The target was a (2Fe-2S)-binding protein from a Cloacimonadota bacterium.

Target sequence: MKISFILNGKKIELDVDPMRRLIDVLRDDLGRTEVKEGCGEGECGACTILLNGKPVTSCILNAIHADGAEIITSVHIAQTTIGKIIVDSFDENNAVQCGFCFPGFLVTSYHYLTQIGEANPSKIKKALSGNICRCTGYKKIIDSVMSACKKKQ

Starting binder: GEEVEEVMEELLRELEEELAELLNEFIENGNKKQLKFYIKMMVIMDEMIEEFREQEGVSKEEYKEFVKRMDAIVDRFFEMYRRYAQ

Computed backbone of the complex, before any changes:
């Protein structure tokens, strides 16, 4: 099946099995290795991307779900003004252990900053509840997003 | 085939060279921003993955192997940098 979508601002056209997992299309077929696979079941958030502006776990979606959509990954987000603020805030708070979880947290944090943006720990915790990191202390992650919210202002 | 393999090996070598230069730059400047280093590596790799995707005669299996090998290089350089930045 031919599908067409926008990936990080570029038009993509692929002939692919519509039931192929979206994470496999992004990683293996398009080289987006910043989209990490953790659990493969939608529970850890390592595979989080923006699909039509909303954070989704790409490991539980299929290629057909990308057809006609706009997809943005963590590396593209990191090059935006808000993305740079988030990256700097995580670096400043030492919220990086192995780096595996960060791409998913960057996507979710970007969504929070653009949609809510309030420096509120309870709201940040709710927004990040789909993202898990076993390497980095969760408090450091919350503090990083708090700092990013304050810098954005 | 052999032409695709030669291009693949050249791009893999180029990535190693560029990431080594990036690593040396961060070390020489005392730069300990780990995520900034990660993002810069991924941008470099993305450009080379796109170049390889445009090669004529590349099979799906060859492309998948190339991406896997590129990703392994990025992982290795990130690990080297993390040891420095600790």
């Amino acid at each position: 099946m031919k599908i067409s979508f926008i990936l990080n601002g570029k038009k993509i056209e692929l002939d692919v099995d519509p039931m192929r997992r979206l994470i496999d299309v992004l990683r293996d077929d398009l080289g987006r290795t910043e989209v990490k696979e953790g659990c493969g079941e939608g529970e850890c958030g390592a595979c989080t991307i923006l699909l039509n502006g909303k954070p989704v776990t790409s490991c539980i979606l299929n290629a057909i779900h990308a057809d006609g959509a706009e997809i943005i990954t963590s590396v593209h987000i990191a090059q935006t003004t808000i993305g740079k603020i988030i990256v700097d805030s995580f670096d400043e708070n030492n919220a990086v252990q192995c780096g595996f979880c960060f791409p998913g947290f960057l996507v979710t944090s970007y969504h929070y900053l653009t949609q809510i943006g309030e420096a509120n720990p309870s709201k940040i915790k709710k927004a990040l509840s789909g993202n898990i990191c076993r390497c980095t202390g969760y408090k450091k992650i919350i503090d990083s997003v708090m700092s990013a919210c304050k810098k954005k202002q | 085939g052999e032409e695709v393999e030669e291009v693949m090996e050249e791009l893999l070598r180029e990535l190693e060279e560029e990431l080594a230069e990036l690593l040396n730059e961060f070390i020489e400047n005392g730069n300990k921003k780990q995520l900034k280093f990660y993002i810069k590596m991924m941008v470099i790799m993305d450009e080379m993955i796109e170049e390889f995707r445009e090669q004529e005669g590349v099979s799906k299996e060859e492309y998948k192997e190339f991406v896997k090998r590129m990703d392994a290089i990025v992982d290795r350089f990130f690990e080297m940098y993390r040891r420095y930045a600790q």

All structures and outcomes here are model predictions, and none was checked by experiment.

The first candidate, F78L, was worth a look because it was predicted to impair binding. In the binder's third helix, F78 had rested against target G99, which leucine only grazed, so the shorter reach may have been the problem. Binder Y38 also lost its hydrogen bond to target K36. The starting design remained the template, the best so far on which each candidate was built.

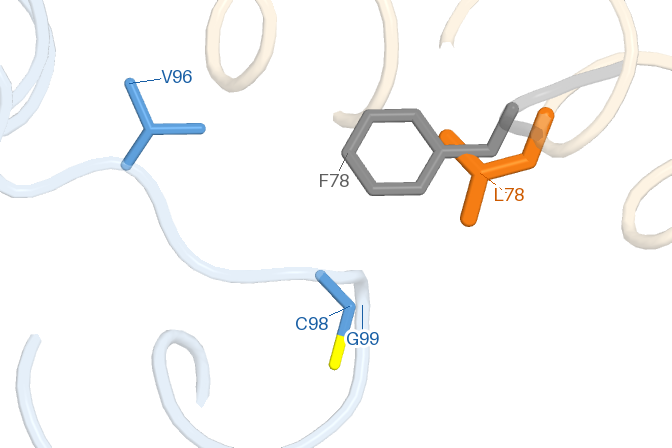
F78L near target V96, C98 and G99, with the old side chain gray, the new one orange and target residues blue. Only one of the repeated predictions is pictured each time, with dashes for its possible hydrogen bonds; the text counts only contacts that most of the models share.

Probably, K33F/L35M/D46S/D71R left the binder holding the target far less tightly, and the model could not place it reliably. Binder K33 and L35 had sat against target D91, with L35 also touching F90, V96 and F102. Binder D46 and D71 had formed salt bridges with target R32 and R27. Removing one acid and reversing the other's charge was a plausible cause, though no change was isolated. The set was dropped.

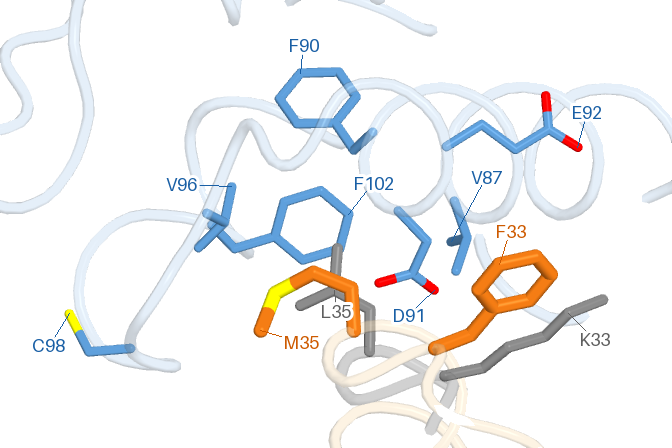
L35M and K33F near target F90, D91, V96 and F102.

The way I saw it, K64R was a predicted gain for binding. This third-helix residue stayed against target D28 but moved its salt bridge from D28 to D29, while binder K60 gained a hydrogen bond to the backbone of target D15. Those contacts apparently outweighed the arginine's closeness to the positive target R20. This became the template.

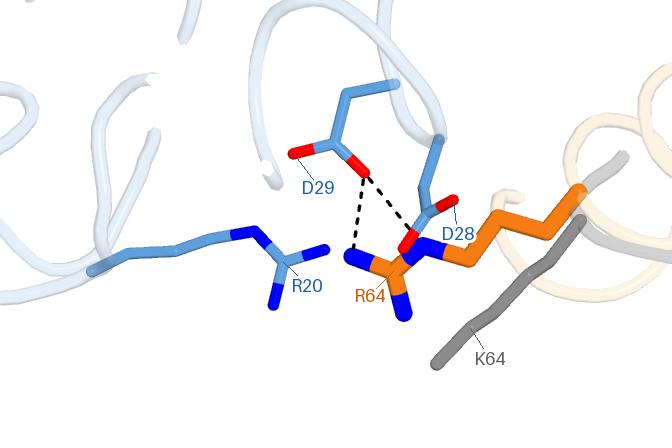
K64R with target R20, D28 and D29.

Taken as a set, I39L/R53V/K60R appeared to disfavor binding strongly in the model. In the second helix, L39 added target V75 and V87 to the existing A78 contact, and binder R60 added a salt bridge to target D29. However, V53 gave up the arginine's hydrogen bond to the D29 backbone and its contact with target L30. Binder I49 also left target G31, and binder D71 lost its hydrogen bond to target T33. The losses may have outweighed the additions, and the template stayed.

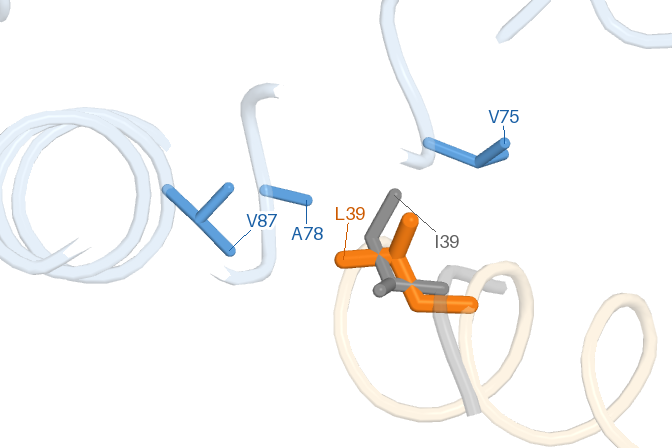
I39L with target V75, A78 and V87.

K60M was worth a look because it didn't move predicted binding. Methionine traded the hydrogen bond to the target's D15 backbone for contact with D29, suggesting that the bond was replaceable. The template kept K60.

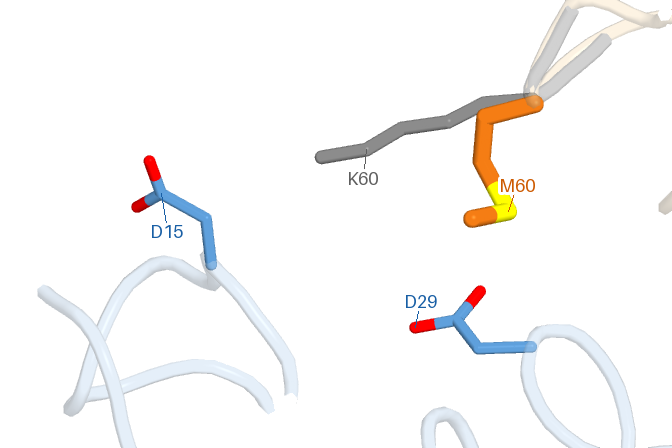
K60M with target D15 and D29.

Probably, Q34P/I39Y/I49L left the binder gripping the modelled target more tightly. Where I39 had reached only target A78, tyrosine spread across V75, A78, V87, F102 and L106 and hydrogen-bonded to S74. A large ring tipped with a hydroxyl suited this greasy patch with a polar edge, making it my best guess for the gain, though it was not tested alone. Binder P34, at the start of the second helix, kept the target V96 contact but lost a backbone hydrogen bond to D91. Binder L49 touched target G31 as isoleucine had. All three entered the template.

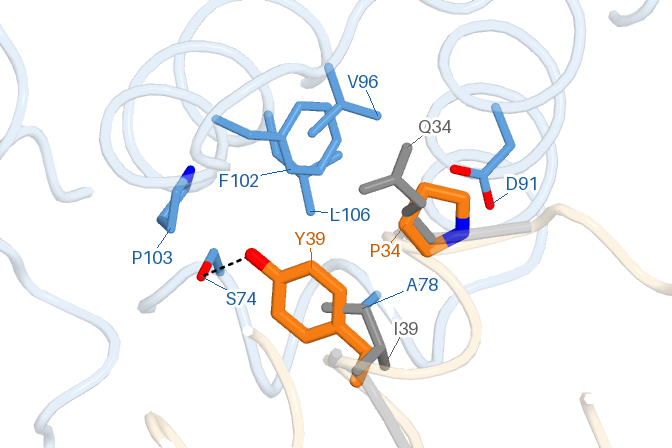
I39Y and Q34P near target S74, A78, D91, V96, F102 and L106.

As I read the prediction, E28A/N29K/V43L was a non-event for binding. Binder positions 28 and 29, in the first helix, had no lasting target contact before or after. L43 met target Q79 more fully than valine had, with no evident benefit. None was kept.

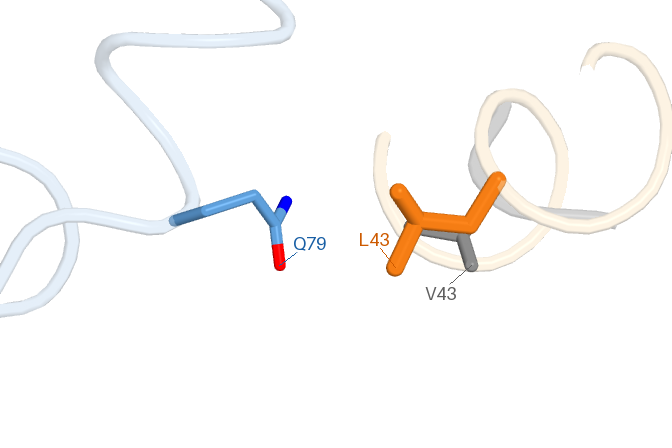
V43L with target Q79.

Taken on its own, F26Y appeared binding-neutral in the model. Neither ring at this first-helix position engaged the target consistently, so the added hydroxyl had little to offer. F26 stayed.

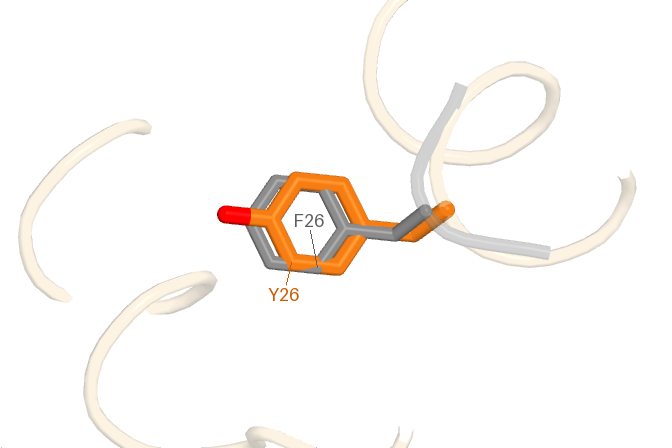
F26Y, with no target residue close enough to be drawn.

K33N was worth a look because it left predicted binding about where it was. The lysine in this binder loop had leaned on target D91, and asparagine only brushed it, so that side-chain contact seemed to matter little. The template was unchanged.

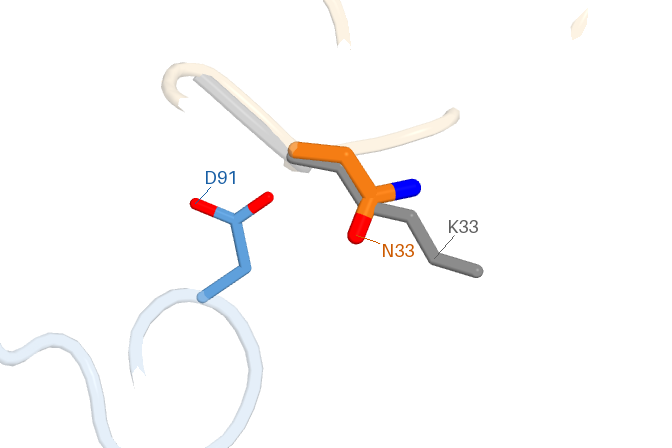
K33N with target D91.

Probably, Y39N/Y63G/R64Q left the binder with a far weaker predicted hold. Binder N39 retained only target A78 from the tyrosine's broad patch. Binder G63 lost the contacts with target D29 and L30, and Q64 replaced the salt bridge to D29 with a hydrogen bond. Glycine could also have loosened the third helix. With several supports removed together, blame could not be assigned, and the set was discarded.

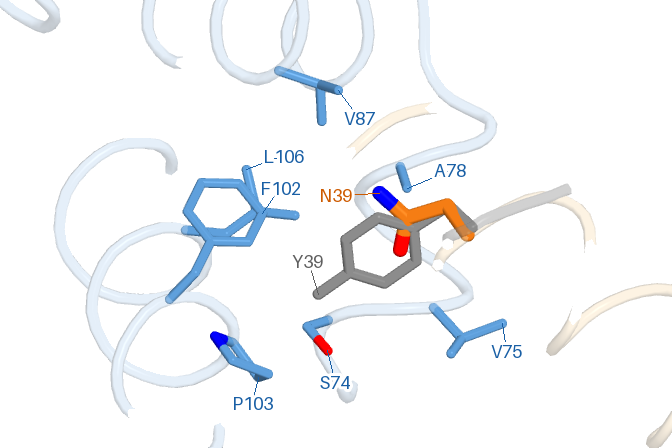
Y39N with target S74, V75, A78, V87, F102 and L106.

The way I saw it, Y38W/V43A/E50K/R53W was a predicted loss for binding. Binder W38 lay against target E34 and P103 but gave up the hydrogen bond to target K36. Binder E50 had formed a salt bridge with target K10, which K50 could not. Binder A43 lost a faint touch on target Q79, and W53 only skimmed target D29 and L30. The missing polar pairings seemed the likeliest cause, and the template stood.

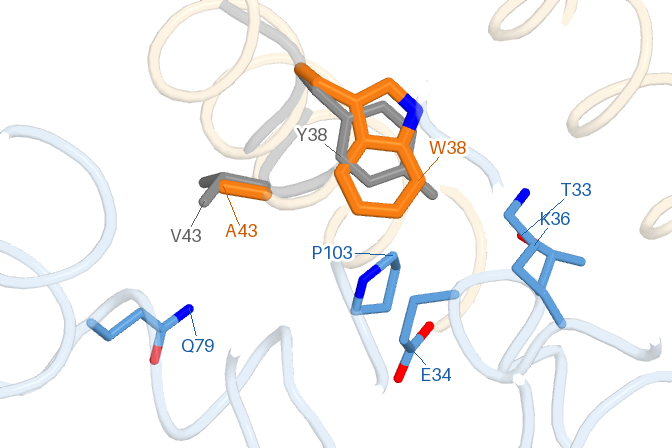
Y38W and V43A near target E34, K36, Q79 and P103.

Taken together, M45K/R53K/Y63F/F78M appeared to favor binding in the model. Binder M45 had hardly reached target G31 and T33, whereas K45 hydrogen-bonded to the G31 backbone, albeit near the positive target R32. Binder F63 kept the target D29 and L30 contacts without a hydroxyl, and K53 lost a marginal contact with target L30. Binder M78 shifted from target G99 to C98, its long, flexible chain perhaps retaining a reach that leucine had lacked. The new hydrogen bond may have helped, but credit belonged to the group, which became the template.

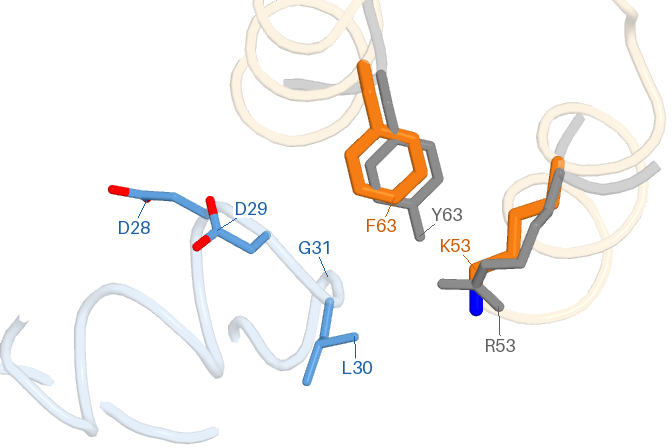
Y63F and R53K near target D28, D29, L30 and G31.

D71E was worth a look because it didn't shift predicted binding. Glutamate kept the salt bridge to target R27 and the contact with T33, and added a bridge to target K36. Either acid seemed to suit this basic spot, and the contacts did not explain why the extra bridge brought nothing. D71 stayed.

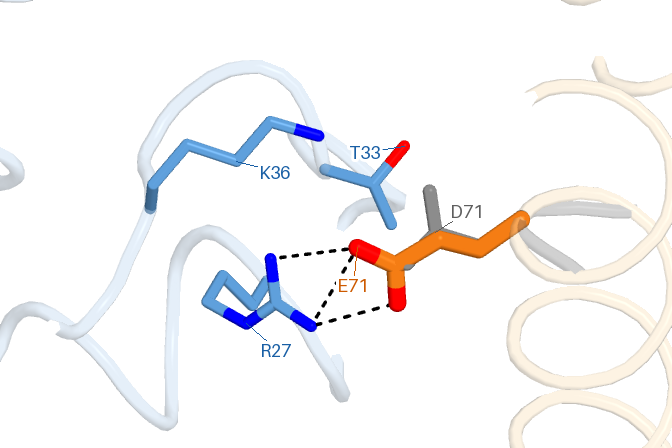
D71E with target R27, T33 and K36.

Probably, R64K/D71E/M78F left the binder holding the modelled target about as tightly. Binder K64 returned its salt bridge to target D28, F78 returned to target G99, and E71 again paired with target R27 and K36. Arginine's earlier advantage at 64 was not apparent in this combination, so it may have depended on context. The template was retained.

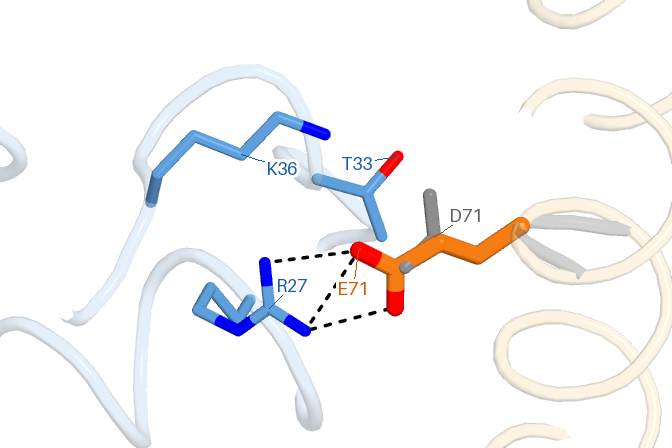
D71E, from R64K/D71E/M78F, with target R27, T33 and K36.

To my eye, Y38F/Y39D/L49I was a loss for predicted binding. Binder D39 touched only target A78, placing a charge beside a largely hydrophobic patch and giving up the S74 hydrogen bond. Binder F38 touched target G99 and P103 but had no hydroxyl for target K36, while I49 still met target G31. A new salt bridge from binder K45 to target E34 apparently did not compensate. The set was dropped.

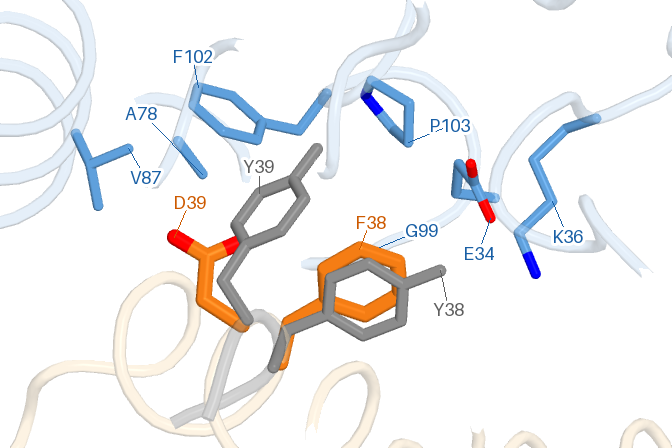
Y39D and Y38F near target K36, A78, V87, G99, F102 and P103.

Taken as a group, Y39K/R64E/D71Q/R82V appeared to disfavor binding heavily in the model. Binder K39 also kept only target A78. Binder E64 put a negative charge beside target D29, and Q71 hydrogen-bonded to target T33 but lost the R27 salt bridge. Binder V82 touched target Q97 in place of C98, and Y38 lost its bond to target K36. Lost hydrophobic coverage and poorer charge matching likely both contributed. The template stayed.

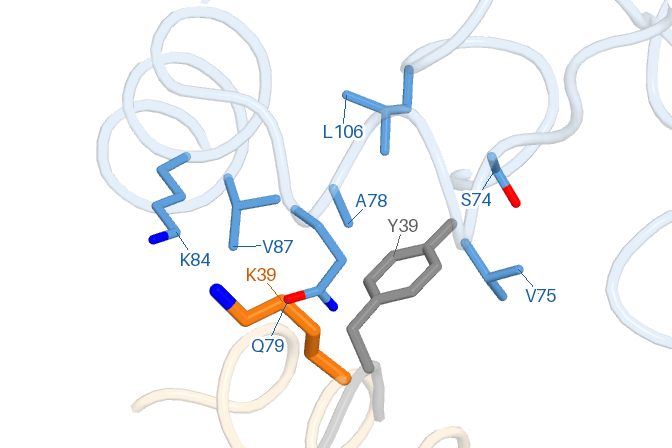
Y39K with target S74, V75, A78, V87 and L106.

L35V was worth a look because it left predicted binding essentially unchanged. Valine kept the backbone hydrogen bond to target D91 and the F102 contact, exchanging target F90 and Q97 for V87 and V96. The site seemed to accept either aliphatic side chain, and L35 stayed.

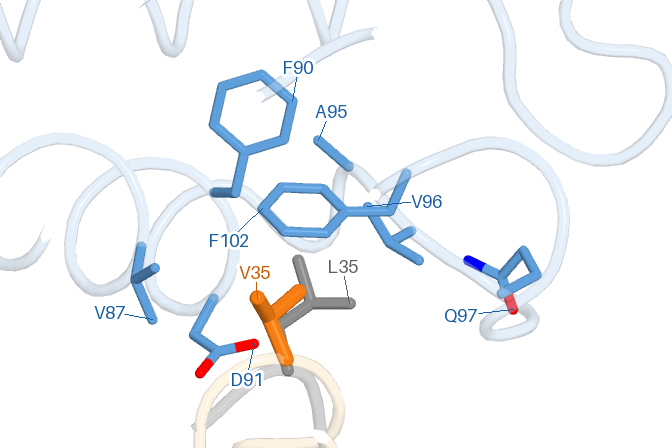
L35V with target V87, F90, D91, V96, Q97 and F102.

The best design overall carried Q34P/I39Y/M45K/I49L/R53K/Y63F/K64R/F78M. It was predicted to bind far better than the start, with a confidently modelled interface.

Final binder: GEEVEEVMEELLRELEEELAELLNEFIENGNKKPLKFYYKMMVIKDEMLEEFKEQEGVSKEEFREFVKRMDAIVDRFMEMYRRYAQ

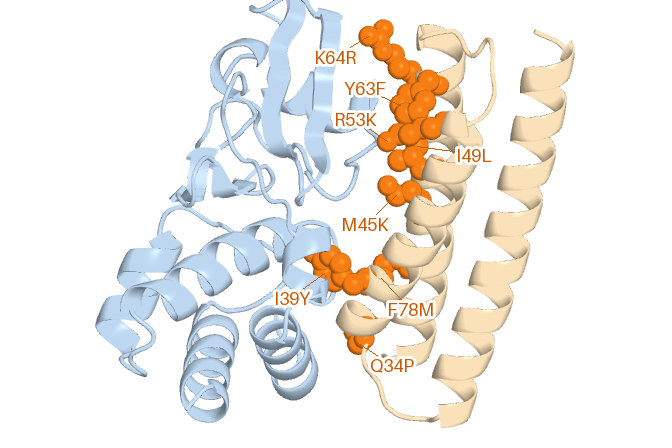
The whole final complex, with the target pale blue, the binder pale orange and side chains that differ from the start as orange spheres.

The predictions favored a binder whose second helix covered the target's hydrophobic patch, with tyrosine at 39 spanning V75, V87, F102 and L106 and bonding to S74. They also favored leucine or valine at 35, with its backbone bonded to target D91, and tyrosine at 38 for target K36. Around the target's R27 to T33 stretch, the preferred designs had acids at binder 46 and 71 facing R32 and R27, a base at 64 facing D28 and D29, and an aromatic ring at 63 against D29 and L30. Lysine at 45 and acidic E50 fitted too, and methionine or phenylalanine at 78 reached target C98 or G99.

The clearest single change to avoid was leucine at 78. Asparagine or a charged residue at 39, loss of tyrosine at 38, and neutralized or reversed charges at 46, 50, 64 and 71 all accompanied weaker predicted binding, though only in combination with other changes.